The target is uroporphyrinogen-III C-methyltransferase from Betaproteobacteria.

Target sequence: MASETPAVGSVCIVGAGPGPADLMTLRALNRLQQAQVVVHDRLIAEDVLALIPATARRVYVGKALGHHAVPQEEIHALLVAHARQGLRVVRLKGGDPFVFGRGGEEVLALQAAGIAFEVVPGVTAASGCSAAAGIPLTHRHLAASCVFLPGHLADAQASHDWQALARAGQTLVFYMGVQRLAQIAQALIAHGLPPDTPAAIVQDGTRPTQRVLAHPLRLLVEIAPPYGPRPGLLIVGETVRLSPSYEENAHV

Starting nanobody, numbered sequentially along the chain: EVQLQASGGGLVQPGGSLRLSCAASGITLSRQFVSWYRQAPGKQREVVATIFPSGSTAYQDSVEGRFTISRDMAKNTVYLQMNSLKPEDTAVYFCNALNVNEPPSDYWGQGTQVTVSS

Modelled complex:
Amino acid sequence: MASETPAVGSVCIVGAGPGPADLMTLRALNRLQQAQVVVHDRLIAEDVLALIPATARRVYVGKALGHHAVPQEEIHALLVAHARQGLRVVRLKGGDPFVFGRGGEEVLALQAAGIAFEVVPGVTAASGCSAAAGIPLTHRHLAASCVFLPGHLADAQASHDWQALARAGQTLVFYMGVQRLAQIAQALIAHGLPPDTPAAIVQDGTRPTQRVLAHPLRLLVEIAPPYGPRPGLLIVGETVRLSPSYEENAHV
Amino acid sequence: EVQLQASGGGLVQPGGSLRLSCAASGITLSRQFVSWYRQAPGKQREVVATIFPSGSTAYQDSVEGRFTISRDMAKNTVYLQMNSLKPEDTAVYFCNALNVNEPPSDYWGQGTQVTVSS
């Protein structure tokens, strides 16, 4: 299949993957290199940003969690305006646009404005970080399913069924869950999860600054250091035991 | 007609400060997406900071905490306060305004040179 040049006046919503440029898809790279405008946030790695054509306008719209956020409707207005100028626009998002990336909201806005669009998938953080940490998300006899969950309890309507989440045979991945480790652990244990269920925190997964702590959940809660604003995943389930980083006991 | 005039550049020592101004005629800047860009010799033009119609701001990582974008609605002017300047901040700085409410239109000011050297 020939690499198609995107139509002028269109928006490609592109997943950049979990970190480094070599974890981008070939389609993501193709669309990024043909962009006339790239709208991106803070979570995009520098080596990915370096792939943006010199001729493309870069528009920065995001801050890390905990800073003044740009209203999502203003991001939508920006995408629509550049597309209406007849430009090939890339909305570059960390991970995958449809996995806690608000890509669905962007699609709805583009549809309502009559703007042609494409969604290009990316390696979501759960997949990238699990591979980098040696934690399979599914495994015969240990986990038949994997559940992706937001870490902010106020925003986690799907995760309010803590009884279902506390069951064996699945892997739970809490995006941004490191900051809420104690609260998440308390909820799972209170609803029947064994306290010694393996769990891991993965910060900066796929990157040189990666940190992995993998222990029984109860121990992980006790020993995890205070965390700054850096994003991280909390992974809970028996497959964590397969990681080279897994330690049943903390010997410090 | 729409005109953006960037000013305030100059020569400054490392650690110093400058304030850039982007004054507009023919449009109301508080209703626009207004960005400061910079371009060093031999480098790509890069976005430094943006102020949105809501008043929300976004900054490039390398300038966050040192630069502040703001606006004065009465003067129809957007500012870039640049503190703790470093040699790597040396560049021509440009302001840009994007109007999203009409047929979209895009306006650029002339550049203003910022030089940081000891």

All structures and outcomes here are computed, so each verdict reflects a prediction and not a measurement.

The first trial makes the mutation Phe33→Ile in CDR1 of the nanobody, and predicted binding is much weaker. Phe33 lies against Glu74 and Leu78 in a helix of the target, whereas the isoleucine variant cannot be placed with confidence. Both side chains are hydrophobic, which suggests that the helix needs the reach and flat face of the ring as well.

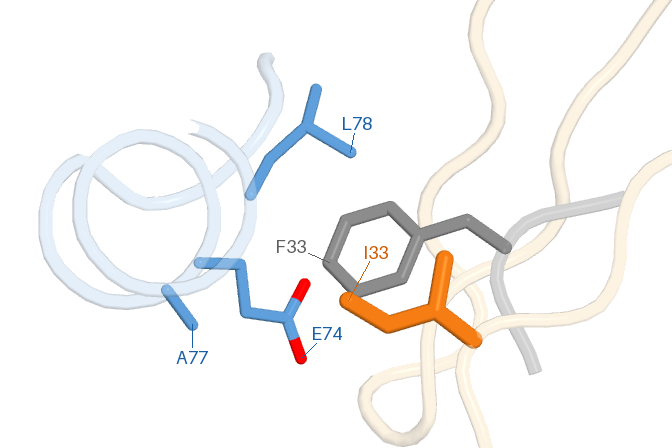
Phe33→Ile beside target Glu74, Ala77 and Leu78, with the old side chain in gray, the new one in orange and target residues in blue. The close-ups each come from a single predicted structure, whose polar contacts are dashed; the text follows the consensus of the predictions, so the two can differ.

Phe33→Lys, together with Thr57→Asn in CDR2, is predicted to be strongly deleterious. No reliable binding mode emerges. Lysine might in principle pair with the target's Glu74, but it replaces the ring on Leu78 with a flexible, charged chain. Since the binder's Thr57 has no stable contact to lose, position 33 is the likelier cause, though the trial does not separate them.

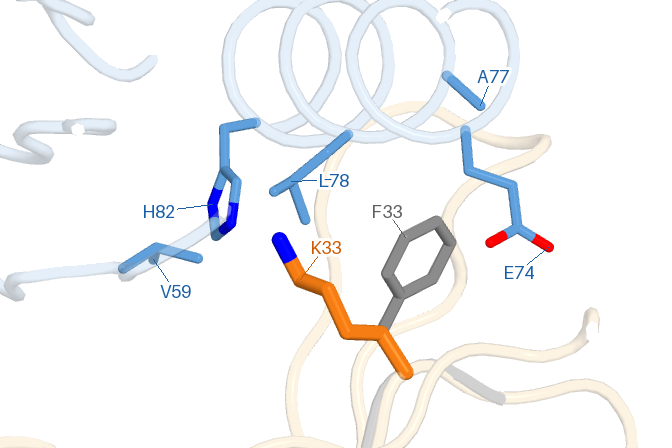
Phe33→Lys, laid onto the earlier design's pose, near target Glu74, Leu78 and His82.

The next trial combines Ser56→Asn and Tyr59→Val in CDR2 with Glu102→Arg in CDR3, and it comes out far behind in the prediction. The complex becomes too uncertain to read. Beforehand, Ser56 hydrogen-bonds to the backbone of target Ala69 and rests on Val70, while Tyr59 only grazes target Tyr60 and Glu102 has no lasting partner. Asparagine may fit poorly against this target loop, but any of the mutations could be responsible.

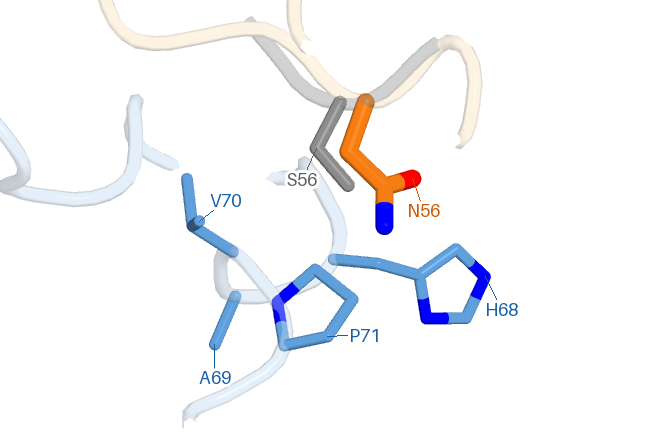
Ser56→Asn next to the target loop of His68, Ala69, Val70 and Pro71.

Ala58→Asn, alone in CDR2, is predicted to be neutral. The alanine simply touches the target's Tyr60. Asparagine keeps that contact, reaches Val61 and hydrogen-bonds to the backbone of Tyr60 and Gly62. A polar group gives up water to form such bonds, which may be why they bring no net gain. The starting sequence remains the best design so far.

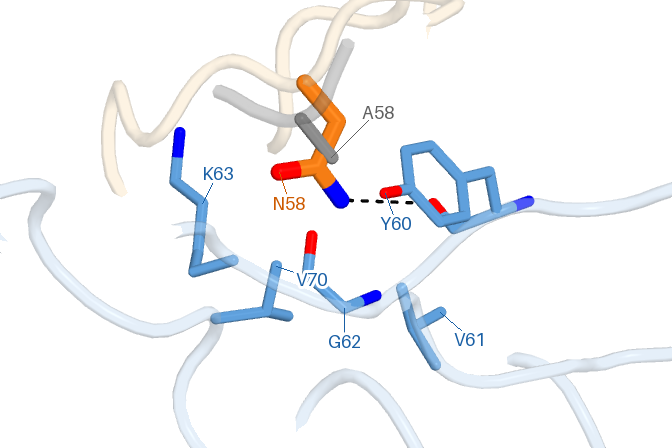
Ala58→Asn alongside target Tyr60, Val61 and Gly62.

With Val100→Thr and Asp106→Glu, both in CDR3, predicted binding is improved. Threonine is close to valine in shape and sits on the same target residues, Ala77 and Ala81. Glutamate preserves the salt bridge to target Arg57 and adds a hydrogen bond to Gln85, plausibly because it is longer than aspartate. The binder's Thr57 and Tyr59 also pick up contacts with target His67. The extra reach is an attractive explanation, although neither mutation is tested alone. Both are carried forward.

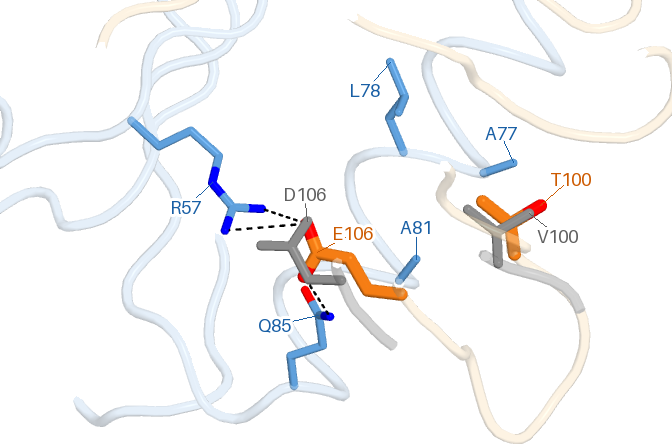
Val100→Thr and Asp106→Glu with target Arg57, Ala77, Ala81 and Gln85.

Phe52→Trp, Pro53→Thr and Ala58→Asn are then made together in CDR2, and the predicted effect is positive. Tryptophan covers the same target patch as phenylalanine (Val61, Val70, Glu74 and Leu78) with a larger ring system. Proline merely leans on Glu74, but threonine has a backbone NH and a hydroxyl, and it hydrogen-bonds to that carboxylate through both main chain and side chain. Asn58 bonds to the backbone of target Tyr60 and touches Val70.

Nearby, the binder's Ser54 loses contact with Pro71, and Ser56 lets go of Ala69 and Val70, while framework Val47 and Glu64 gain target Val59 and His67, respectively. Because Ala58→Asn made no difference earlier, positions 52 and 53 are the more probable sources of the gain. All three mutations enter the best design so far.

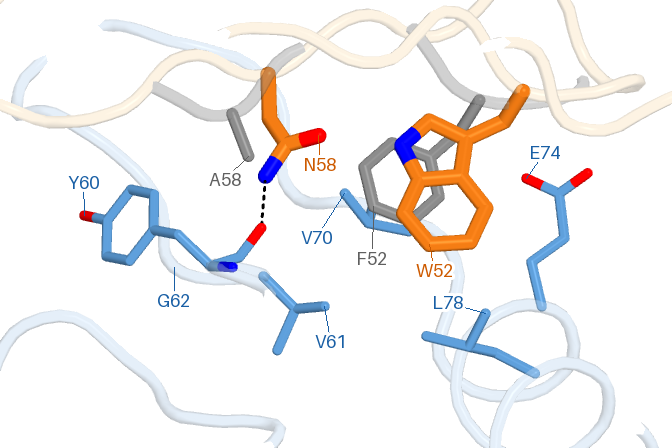
Phe52→Trp and Ala58→Asn among target Tyr60, Val61, Val70, Glu74 and Leu78.

For Glu102→Arg with Pro104→Ala in CDR3, predicted binding is weaker. In the best design so far, Glu102 forms a salt bridge with target Arg84, and arginine puts a like charge there instead. Pro104 rests on Ala81 and Arg84, of which the smaller alanine retains only Ala81. Framework Val47 and Glu64 lose contacts too, although Ser54 regains Pro71. Charge repulsion and poorer packing could both contribute, and the pair is dropped.

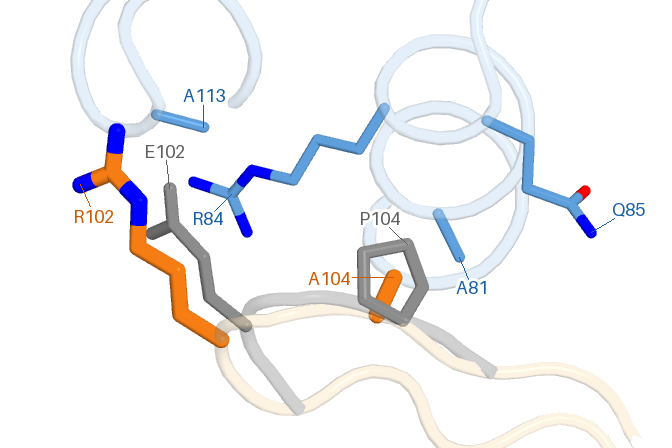
Pro104→Ala and Glu102→Arg near target Ala81, Arg84 and Gln85.

Pairing Asn101→Ser with Glu102→Arg gives a strongly negative predicted effect. The nanobody no longer settles into a credible position. Asn101 has no persistent contact with the target, so suspicion falls mainly on the charge reversal opposite Arg84, though a change in the shape of CDR3 cannot be excluded.

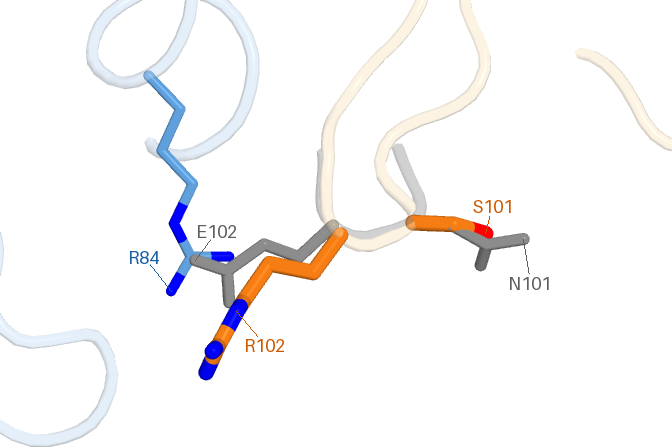
Glu102→Arg and Asn101→Ser, laid onto the earlier design's pose, with target Arg84.

Ser56→Asn with Glu102→Arg comes out far behind in the prediction. Again the placement is unreliable. By now Ser56 only brushes target Ala69 and Pro71, so the clearest interaction at stake is the salt bridge from Glu102 to Arg84. Every variant carrying Arg102 has fallen behind, which fits a preference for an acid here, but that mutation never appears alone.

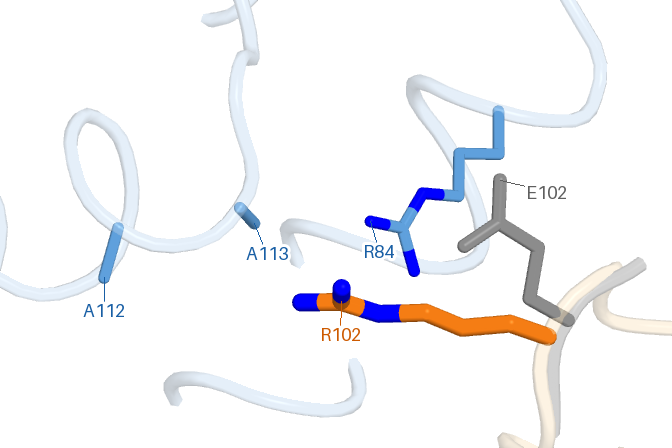
Glu102→Arg, laid onto the earlier design's pose, near target Arg84, Ala112 and Ala113.

The combination of Tyr59→Val in CDR2 and Asn101→Ser in CDR3 is predicted to be beneficial. Their own contacts do not explain why: binder position 59 hardly reaches target Tyr60 with either side chain, and position 101 stays clear of the target. Elsewhere, framework Glu64 trades its hydrogen bond to His67 for a salt bridge with Arg42, and Val47 loses Tyr60, so the effect may be indirect. Both mutations are kept. Each appeared earlier in a variant that fared badly, showing how companions can obscure a mutation's effect.

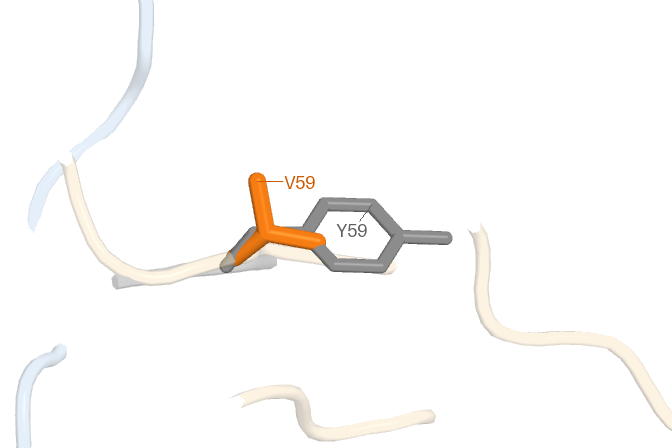
Tyr59→Val, with no target residue close enough to be drawn.

When Trp52→Phe is combined with Pro104→Ala, predicted binding is sharply reduced. The mutations shrink both the ring covering target Val61, Val70, Glu74 and Leu78 and the CDR3 residue lying on Ala81, Arg84 and Gln85, and no trustworthy complex results. Phenylalanine at 52 supported a defined interface in earlier designs, so it is not inherently incompatible. Thinning both patches at once may be too costly.

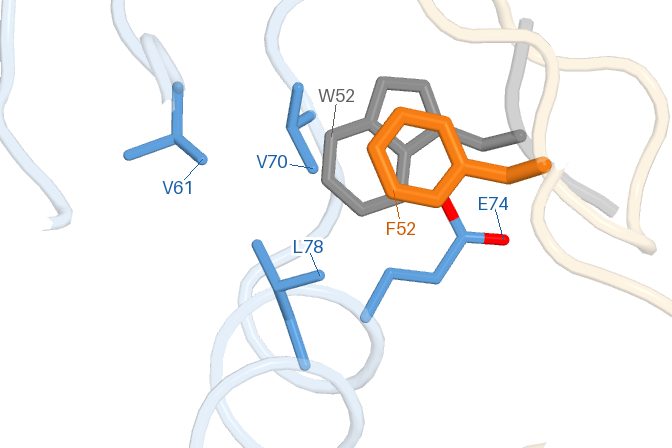
Trp52→Phe against target Val61, Val70, Glu74 and Leu78.

Phe33→Tyr with Thr53→Lys is predicted to be highly deleterious. Tyrosine keeps target Leu78 but loses the contacts that phenylalanine makes with Glu74 and Ala77. Lysine retains the backbone hydrogen bond to Glu74, yet gives up threonine's side-chain bond and forms no salt bridge in return. The binder's Asn58 and Glu64 also lose their packing on Val70 and Ala64. Both mutations loosen the contact around Glu74, suggesting that precise fit matters more there than an opposite charge.

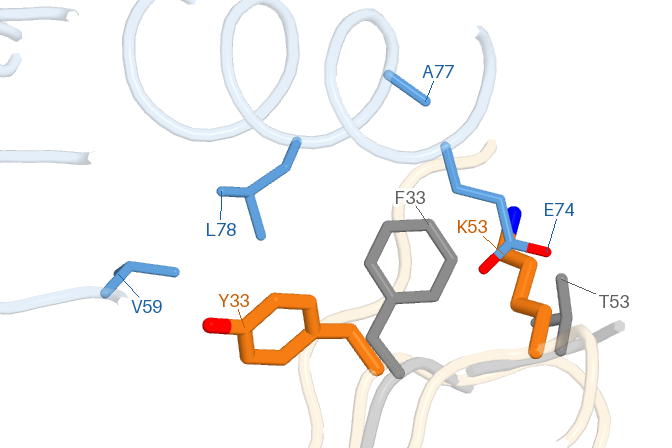
Phe33→Tyr and Thr53→Lys around target Glu74, Ala77 and Leu78.

Pro104→Ala on its own leaves predicted binding much weaker. Proline spans target Ala81, Arg84 and Gln85, whereas alanine reaches only Ala81. The proline ring probably both fills space against the helix and restrains CDR3. This mutation could therefore account for much of the loss in the earlier pairs containing it, so those trials cannot establish the separate worth of Glu102 or Trp52.

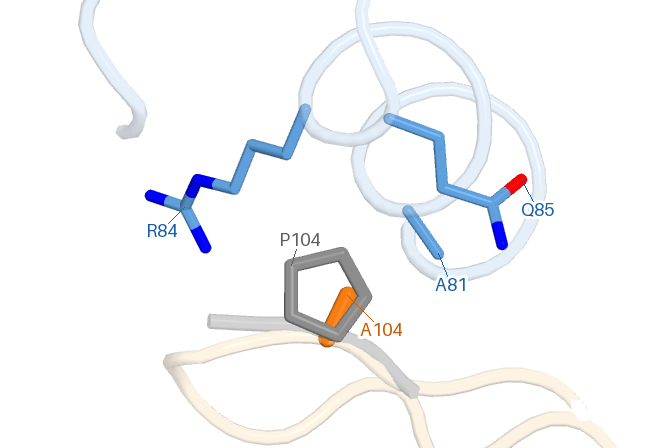
Pro104→Ala facing target Ala81, Arg84 and Gln85.

Val34→Met in CDR1 comes out ahead in the prediction. Neither side chain makes a sustained contact with the target, and the only gain is that framework Val47 again meets target Tyr60. This position usually points into the nanobody's core, so methionine may adjust the support beneath Phe33 and the loops, but the contacts do not settle the matter. The variant becomes the best design so far.

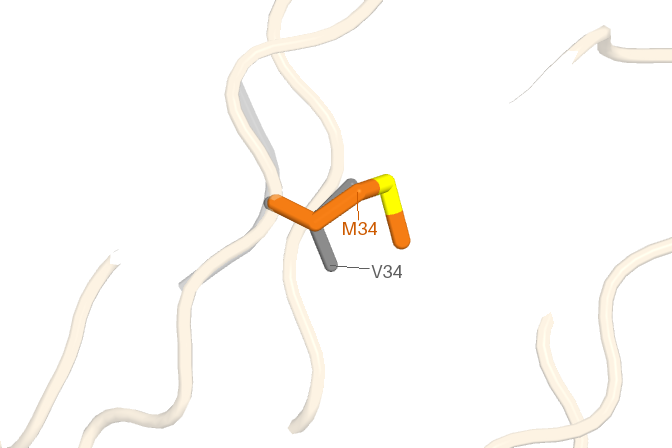
Val34→Met, with no target residue near enough to be shown.

Thr57→Ser in CDR2, with Leu98→Val and Glu106→His in CDR3, has a large negative predicted effect. The variant has no well-defined position on the target. Thr57 scarcely touches target His68, but Leu98 rests on Ala81, and Glu106 holds Arg57 and Gln85. Valine is shorter than leucine, and histidine cannot supply the negative charge for the salt bridge. The CDR3 losses are thus the likelier causes, although their shares are unknown.

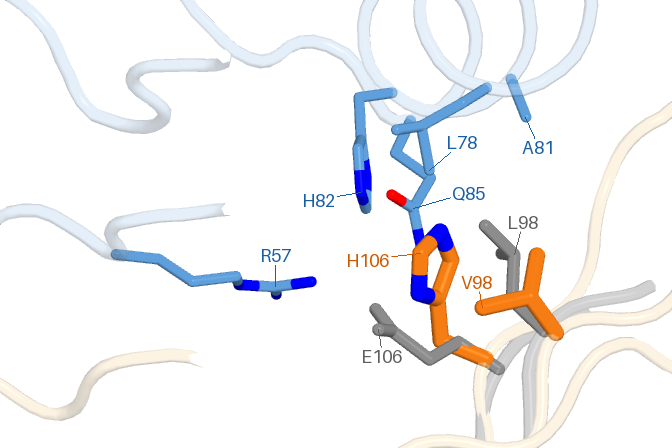
Glu106→His and Leu98→Val, laid onto the earlier design's pose, near target Arg57, Ala81 and Gln85.

The best design overall carries Val34→Met, Phe52→Trp, Pro53→Thr, Ala58→Asn, Tyr59→Val, Val100→Thr, Asn101→Ser and Asp106→Glu. Its interface is modelled with confidence, and its predicted binding is far stronger than that of the starting nanobody.

Final sequence: EVQLQASGGGLVQPGGSLRLSCAASGITLSRQFMSWYRQAPGKQREVVATIWTSGSTNVQDSVEGRFTISRDMAKNTVYLQMNSLKPEDTAVYFCNALNTSEPPSEYWGQGTQVTVSS

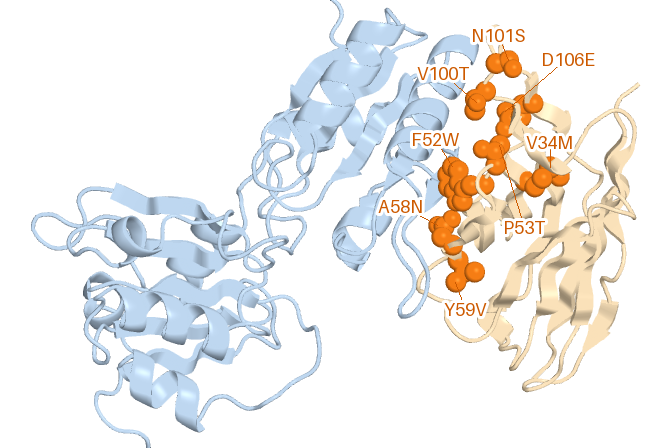
The whole final complex, with the target in pale blue, the binder in pale orange and side chains that differ from the start as orange spheres.

Against this target, the predictions favor close cover of the helix running from Glu74 to Gln85. At one end, the binder's Phe33 and a large aromatic at 52 lie over target Leu78, while the small hydrogen-bond donors Thr53 and Ser54 meet Glu74. Further along, Leu98, Thr100 and Pro104 gather around target Ala81. The target's arginines are matched by binder acids: Arg84 by Glu102, Arg57 by Glu106, Arg58 by Glu46, and Arg42 by Asp61 and Glu64. The binder's Arg45, Val47 and Asn58 add hydrogen bonds to the backbone of the target strand at Arg58 and Tyr60, though the framework contacts are never tested by mutation.

The clearest changes to avoid are isoleucine at binder position 33 and alanine at 104, each strongly deleterious alone in the prediction. Evidence from combined mutations also argues against lysine or tyrosine at 33, lysine at 53, asparagine at 56, arginine at 102 and removing the acid at 106. Positions with little or no target contact are still worth varying, since the predictions favor Met34 and the pair Val59 and Ser101.